# Side-chain changes at an antibody interface with acyl carrier protein

The surface covered by this antibody Fv combined loops and helices of an acyl carrier protein from Pseudomonadota, mixing acidic side chains with nonpolar patches and exposed backbone. All structures and binding outcomes described here were predicted computationally rather than measured.

Target sequence: MMTVSNEAIAQAIAARFNIEESRIVPDASLEDLGFDSLSQVDLAQLLRKKLGVQISDAQLSEVATVGDVLALANGKA

Starting design: VH: QVQLQQSGPELEKPGASVKISCKASGYTFTRYYMNWVKQSHGKSLEWIGLIIPKNGDTSYNQKFRGKATLTVDKSSSTAYMDLLSLTSEDSAVYFCARSSKYPRLLDYWGSGTPVTVSS VL: DIELTQSPAIMSASPGEKVTMTCSASSSVKLLHWYQQKSGTSPKRWIYDPSWKFSGVPGRFSGSGSGNSYSLTISSVEAEDDATYYCQQWRDNIITFGSGTKVEIK

In silico complex, binder last:
Amino acid sequence: MMTVSNEAIAQAIAARFNIEESRIVPDASLEDLGFDSLSQVDLAQLLRKKLGVQISDAQLSEVATVGDVLALANGKA
Amino acid sequence: QVQLQQSGPELEKPGASVKISCKASGYTFTRYYMNWVKQSHGKSLEWIGLIIPKNGDTSYNQKFRGKATLTVDKSSSTAYMDLLSLTSEDSAVYFCARSSKYPRLLDYWGSGTPVTVSS
Amino acid sequence: DIELTQSPAIMSASPGEKVTMTCSASSSVKLLHWYQQKSGTSPKRWIYDPSWKFSGVPGRFSGSGSGNSYSLTISSVEAEDDATYYCQQWRDNIITFGSGTKVEIK
């Protein structure tokens, strides 16, 4: 799998969850963007199936910001 | 809006201890890590360590083990750093700074607490 | 520990000039962030690894790099860019900062 750009990840999140793309920035809180435990499961599904990103359940439980998602999605965590 | 409000300047004698505070507001305190950073005389920033408020776990820069002790009070959303056995080399501005786990980006910083140790 | 060496340590520039500063790591880093610190203030988040500018960061700033070599460029400096710029990495539960590049605007 090729490296996924931060822009592509942000665009996918914005589209999937109907959030303004300008709000998907690295320090943005997932809680403030309206994510809860169920939508975080949907987020993991998006990353795994649409973007080809492998994320463990343990890693997902530690996510608080968009920056966490970006770091995990790019294998930089 | 995220704010980190630090306690005021400290003037201490060699050998003393000081406890400085960092009160967080505008976010869920237990969902983020709190870092501490030292800056001496316009020199490079030095990471001291972090604490995970959710469970109290700490991680220290080896250089600061035995010098700094990090604690939190979850009920007041306040992080603390104790500096022990002060010397003139501890004179600096100390910042608290928030991060999350994976990027370890220091996204919001406190205003800094100057500590002066008289020689 | 990974050492981050920033070059130059100090530079002067006139408004309108292009400025490039570097951050070299002693070994490959996973993430490298940039901070701006103006005299008498706290550092402020500036660039998320390696090139994502935070809100309020002017378009004239650009970051680039990978592995152990990173740079920050200001395409046409302005007086408000007078500050010190720090890079920061994270690896093996250790955060380290670069030595800083102080940009002085005439």

Numbering runs sequentially along each chain. Antibody residues are marked heavy or light, and unmarked residues belong to the target. Initially, the heavy chain's third binding loop, CDR-H3, lay around Asp68, while the light chain covered Pro26, Leu70 and Lys76. Each variant was built on and compared with the best design so far, the incumbent.

## Heavy S100K and light K30F

Heavy S100K replaced a serine hydrogen-bonded to Thr65 and Asp68, and light K30F a lysine resting against Lys76. Carrying both, the modelled complex appeared far less stable than the incumbent. The antibody could not be placed reliably, so no contacts were available to explain the loss.

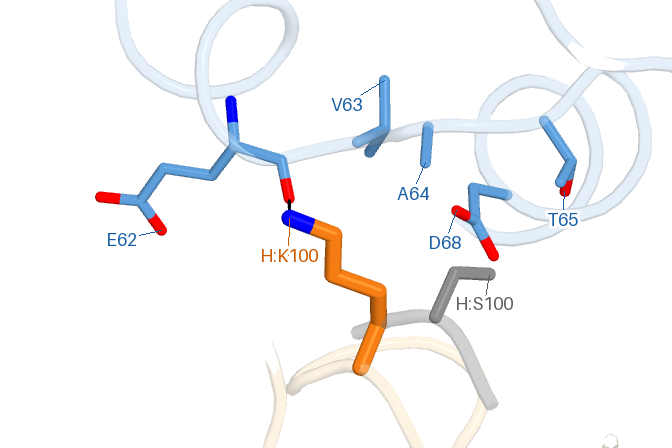
Heavy S100K near Thr65 and Asp68, with the old side chain gray, the new one orange and target residues blue. Here and below, any dashes link polar atoms that lie close in one sampled model; some don't hold up in repeat predictions, and the text doesn't count them.

## Heavy Y33R and light W90Y

Heavy Y33R and light W90Y changed residues that only grazed Glu62 and Lys76, respectively. The bottom line was greatly improved predicted binding, and this variant became the incumbent. Heavy Arg33 found no lasting partner and light Tyr90 merely brushed Ala77, so the contacts neither explained the gain nor assigned it to either change.

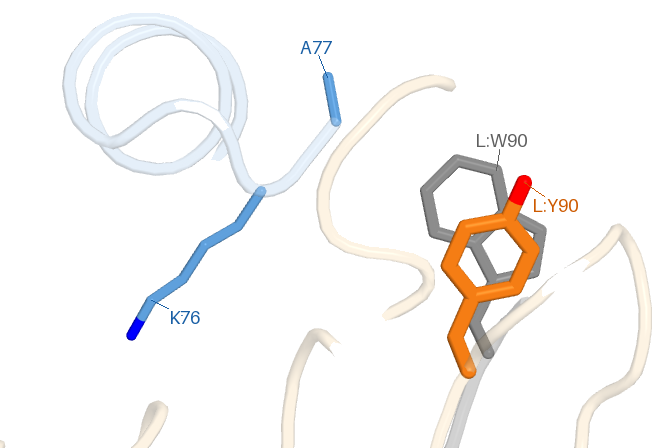
Light W90Y beside Lys76 and Ala77.

## Light L31F and light Y90W

Light L31F enlarged a leucine lying against Lys76, while light Y90W restored tryptophan where tyrosine had skimmed Ala77. Once both were in the sequence, predicted affinity was far lower. Light Phe31 reached Ala71 as well as Lys76, and light Trp90 made no persistent contact. Heavy Lys101 gained a salt bridge to Glu62, but hydrogen bonds to Asp27 and Asn6 disappeared. The added bulk may have disturbed the fit.

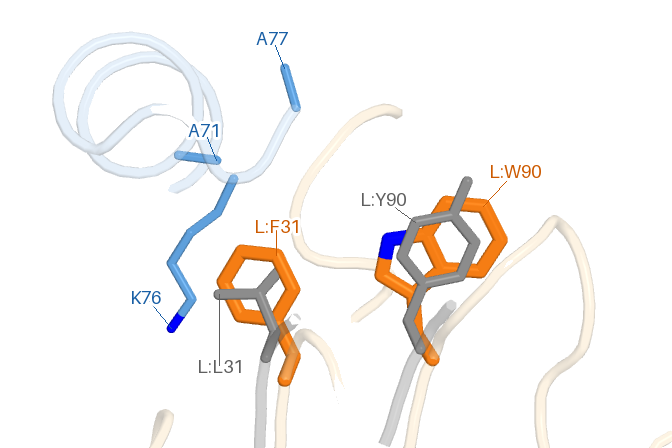
Light L31F and Y90W with Ala71, Lys76 and Ala77.

## Heavy K101G

Heavy K101G removed a side chain lying against Glu62, at a residue whose backbone hydrogen-bonded to Asp68. The change merited attention because it severely impaired predicted binding. Glycine scarcely reached Asp68, and heavy Asp107 and heavy Tyr108 lost contacts with Asp27. It probably loosened the loop while removing a charge suited to this acidic surface.

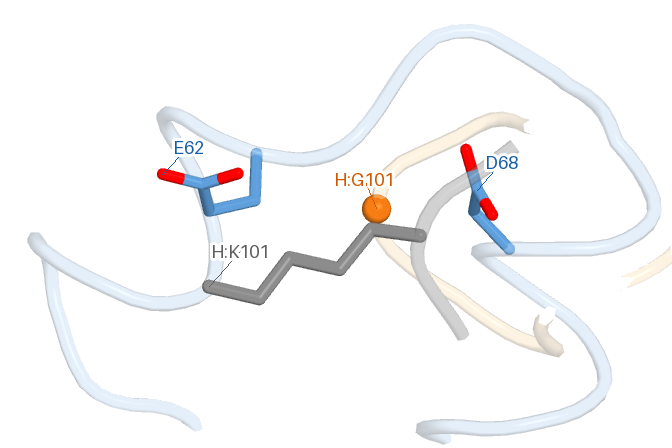
Heavy K101G near Glu62 and Asp68.

## Heavy P103S

Heavy P103S replaced a CDR-H3 proline seated against Gly67 and Asp68. Against the target, it made for a better predicted binder and was carried forward. Serine stayed against Gly67 and formed a backbone hydrogen bond to Asp68, although heavy Lys101 lost its own and heavy-chain contacts with Asp27 weakened. Unlike proline, serine has a backbone NH to donate, which may have let the loop engage Asp68 more comfortably.

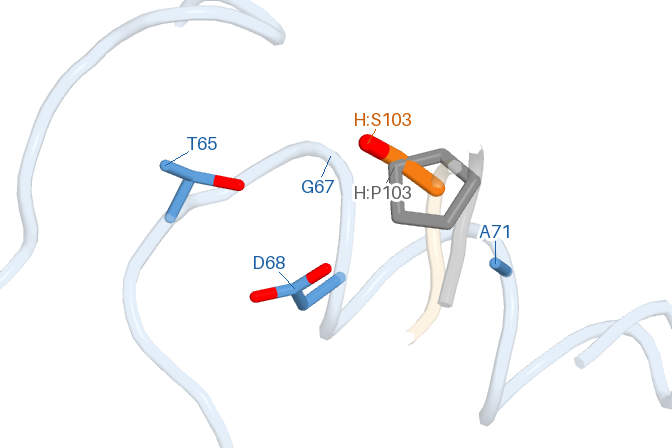
Heavy P103S with Thr65, Gly67, Asp68 and Ala71.

## Light L31D and light Y48R

Light L31D changed the leucine beside Lys76. Light Y48R replaced a framework tyrosine that covered Pro26, Gly67 and Leu70 and hydrogen-bonded to the backbone of Gly67 and Ala71. For the modelled complex, the pair was strongly affinity-reducing. Light Asp31 formed a salt bridge with Lys76, but light Arg48 retained only Pro26, and heavy Ser100 lost its bond to Thr65. Losing the aromatic cover plausibly outweighed the new charge pair.

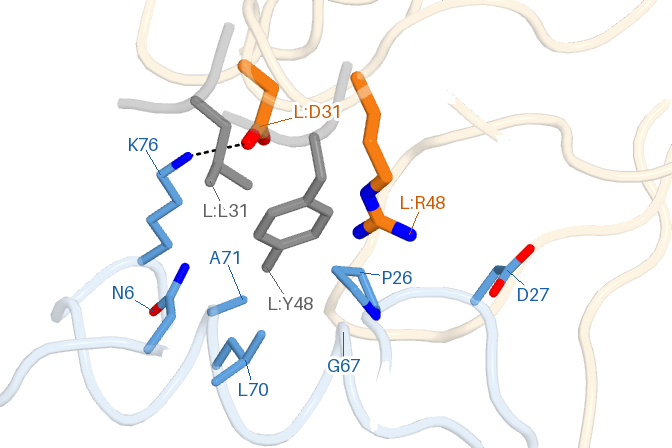
Light Y48R and L31D with Pro26, Gly67, Leu70 and Lys76.

## Heavy Y102Q

Heavy Y102Q replaced a tyrosine nestled among Gln59, Glu62, Val63, Asp68, Leu72 and Ala77 and hydrogen-bonded to the Gln59 backbone. Carrying glutamine, the computed complex appeared much less stable than the incumbent. The backbone bond to Asp68 survived, but contact with Gln59, Glu62 and Val63 did not, suggesting that a flexible amide could not fill the ring's place.

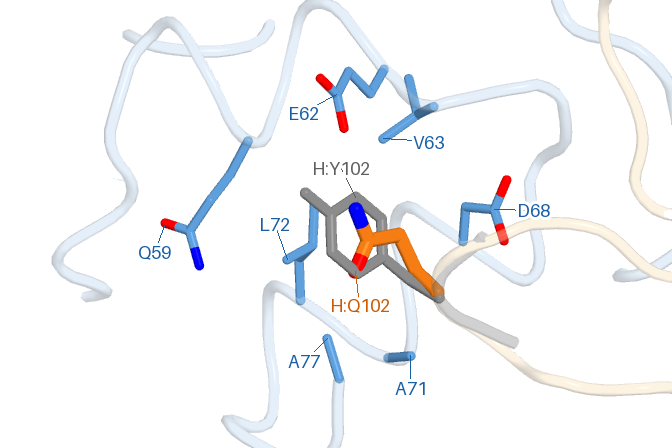
Heavy Y102Q among Gln59, Glu62, Val63, Asp68 and Leu72.

## Heavy Y32W and heavy Y102H

Heavy Y32W enlarged a ring resting on Ala64 and Thr65, while heavy Y102H shrank the ring between Gln59 and Leu72. The net result was far poorer predicted binding. Heavy Trp32 kept the same partners, and heavy Arg31 gained a salt bridge to Glu31. Heavy His102 preserved tyrosine's hydrogen bonds but lost Glu62 and Val63. Incomplete filling may have mattered, although neither change was tested alone.

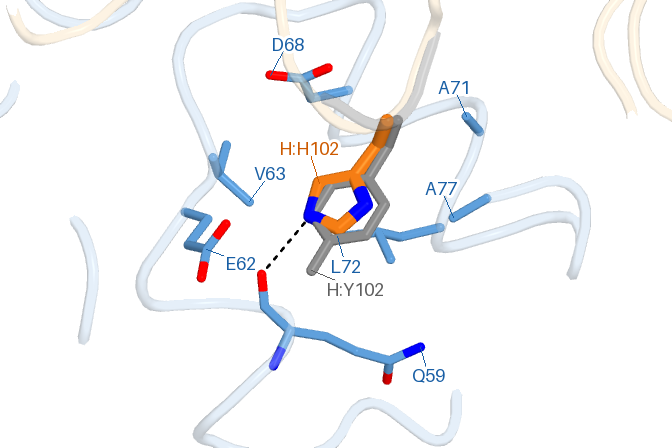
Heavy Y102H with Gln59, Glu62, Val63 and Asp68.

## Heavy R98A and heavy Y108R

Heavy R98A and Y108R altered opposite ends of CDR-H3, both in marginal contact with Asp27. With these in the sequence, expected affinity was much lower. The antibody shifted: heavy Arg108 hydrogen-bonded to Ser37 and met Leu38, heavy Ala98 grazed Leu38, and light Trp52 left Leu70. The original residues may have helped orient the loop despite touching little of the target.

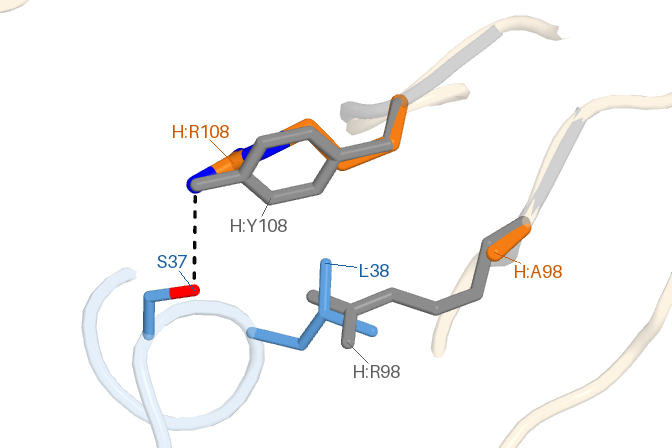
Heavy Y108R and R98A near Ser37 and Leu38, with the old binder laid onto the new pose.

## Light Y48W and light F54L

Light Y48W changed the tyrosine over Pro26, Gly67 and Leu70, and light F54L a phenylalanine against Pro26 and Asp27. The pair was notable for improving predicted binding, and the variant became the incumbent. Both replacements kept those partners, although light Trp48 lacked tyrosine's hydrogen bonds to the target backbone. A broader ring with a smaller neighbour may have fitted this largely nonpolar patch better, but their contributions were not separated.

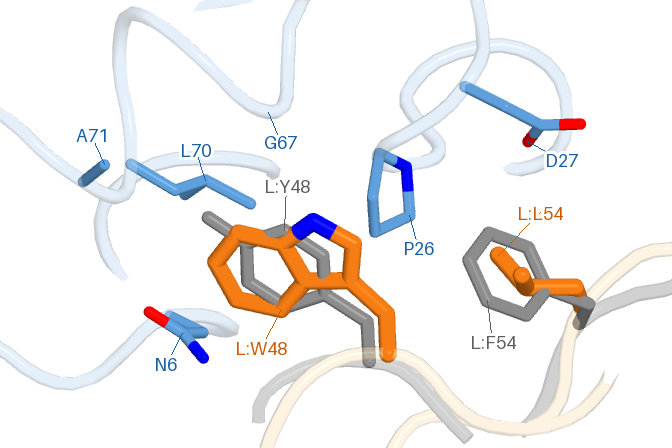
Light Y48W and F54L with Pro26, Asp27, Gly67 and Leu70.

## Heavy R31H and heavy S100W

Heavy R31H replaced an arginine hydrogen-bonded to the Val63 backbone, and heavy S100W the serine bonded to Thr65 and Asp68. Together they made for a far worse predicted binder. Heavy His31 only brushed Ala64, while heavy Trp100 spread across Pro26, Asp27, Thr65 and Gly67 without serine's bonds. Broader contact, even with new polar interactions elsewhere in CDR-H3, apparently could not repay the losses.

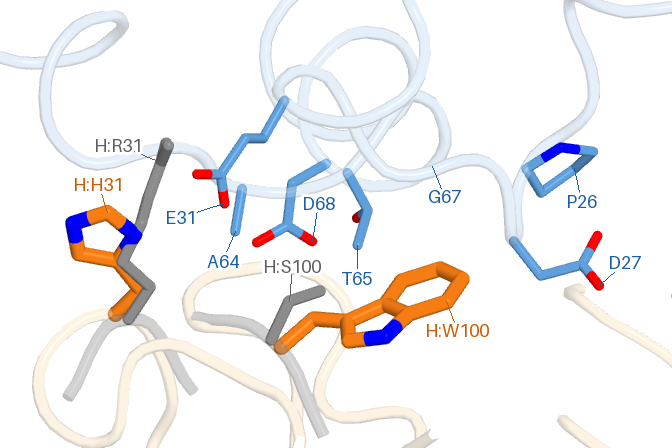
Heavy S100W and R31H with Pro26, Asp27, Ala64, Thr65 and Asp68.

## Heavy S100R and heavy D107R

Heavy S100R removed the hydroxyl serving Thr65 and Asp68, while heavy D107R reversed a charge at the edge of Asp27. In the complex, this variant was predicted to be sharply affinity-reducing. The arginines formed salt bridges with Asp68 and Asp27, respectively, and heavy Arg100 also reached Glu62, Ala64 and Thr65. Heavy Thr28, heavy Arg31 and heavy Tyr32 each lost a contact, although heavy Arg31 gained Glu31. Arginine's bulk may have displaced that neighbouring loop.

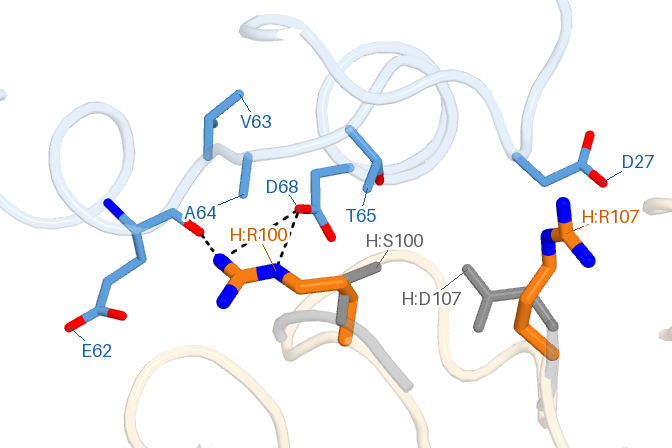
Heavy S100R and D107R with Asp27, Glu62, Thr65 and Asp68.

## Heavy Y102R

Heavy Y102R replaced the ring spanning Gln59, Glu62, Val63 and Leu72. Carrying arginine, the modelled complex appeared less stable than the incumbent. Arginine formed a salt bridge with Glu62 and a hydrogen bond to the Ala77 backbone but relinquished Gln59 and Val63. Charge pairing seemed to compensate only partly for the ring's fit.

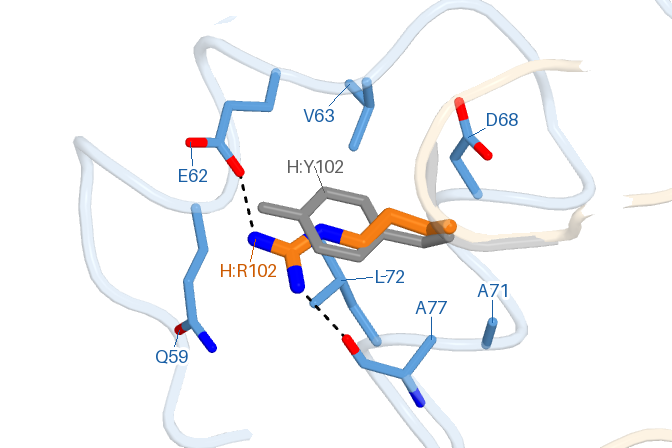
Heavy Y102R among Gln59, Glu62, Val63 and Ala77.

## Heavy Y32F and heavy S100N

Heavy Y32F removed the hydroxyl from the ring on Ala64 and Thr65, and heavy S100N lengthened the residue bonded to Thr65 and Asp68. The upshot was poorer predicted binding. Heavy Phe32 kept its contacts, whereas heavy Asn100 touched both partners without hydrogen bonding. Those missing bonds offered the likelier explanation, though the changes were not isolated.

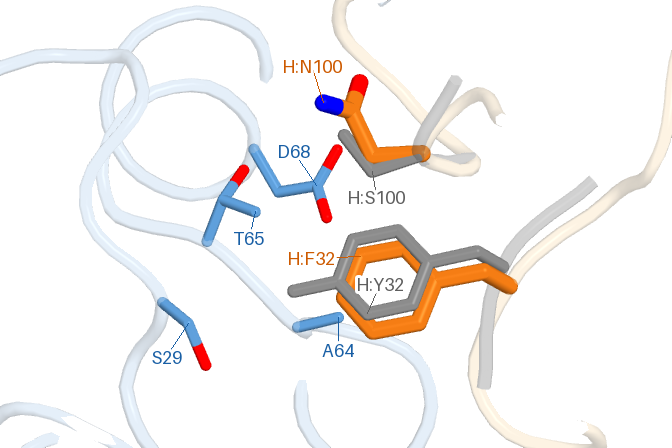
Heavy Y32F and S100N with Ala64, Thr65 and Asp68.

## Heavy Y102K

Heavy Y102K put lysine in place of the tyrosine contacting Gln59, Glu62, Val63, Asp68, Leu72 and Ala77. Once it was present, computed affinity was far lower. Lysine retained only Asp68, Leu72 and Ala77. Like glutamine, it probably left the site underfilled, and it lacked arginine's salt bridge.

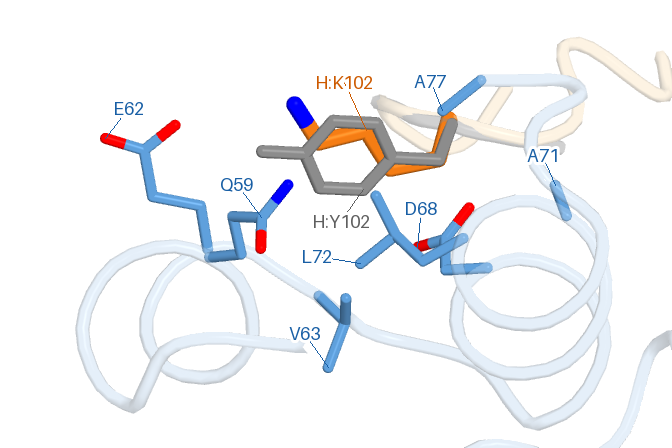
Heavy Y102K with Glu62, Asp68, Leu72 and Ala77.

## The resulting design and the target's preferences

The best design combined heavy Y33R and P103S with light Y48W, F54L and W90Y, and was predicted to bind far better than the start.

Final design: VH: QVQLQQSGPELEKPGASVKISCKASGYTFTRYRMNWVKQSHGKSLEWIGLIIPKNGDTSYNQKFRGKATLTVDKSSSTAYMDLLSLTSEDSAVYFCARSSKYSRLLDYWGSGTPVTVSS VL: DIELTQSPAIMSASPGEKVTMTCSASSSVKLLHWYQQKSGTSPKRWIWDPSWKLSGVPGRFSGSGSGNSYSLTISSVEAEDDATYYCQQYRDNIITFGSGTKVEIK

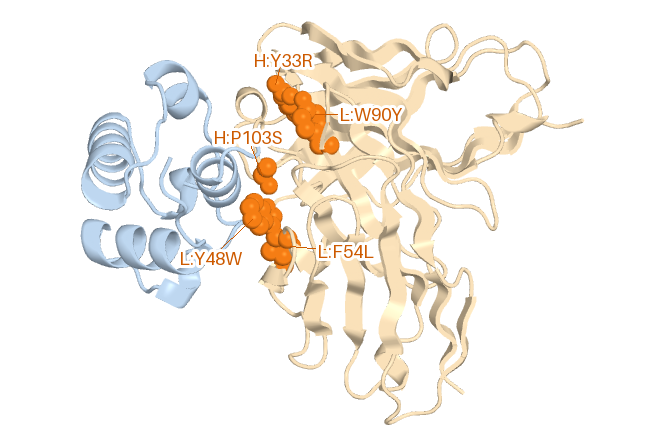
The whole final complex, with the target pale blue, the binder pale orange and side chains differing from the start as orange spheres.

The predictions favored a CDR-H3 fitted closely around Asp68: a small hydrogen-bonding serine at heavy 100, lysine over glycine at heavy 101, a space-filling tyrosine at heavy 102, and serine over proline at heavy 103. Around Pro26 and Leu70 they favored nonpolar cover, with light Trp48 and light Leu54 together beside light Trp52. Heavy Arg33 and light Tyr90 helped as a pair, for reasons that remained unclear. Heavy Tyr32 on Ala64 and Thr65 persisted, as did salt bridges from light Arg45 to Asp27 and light Asp49 to Lys76, although neither bridge was tested.

The predictions disfavored variants that enlarged heavy Ser100, replaced heavy Tyr102 or altered both ends of CDR-H3. Although the surface was acidic, new salt bridges did not rescue variants that gave up close packing or existing hydrogen bonds.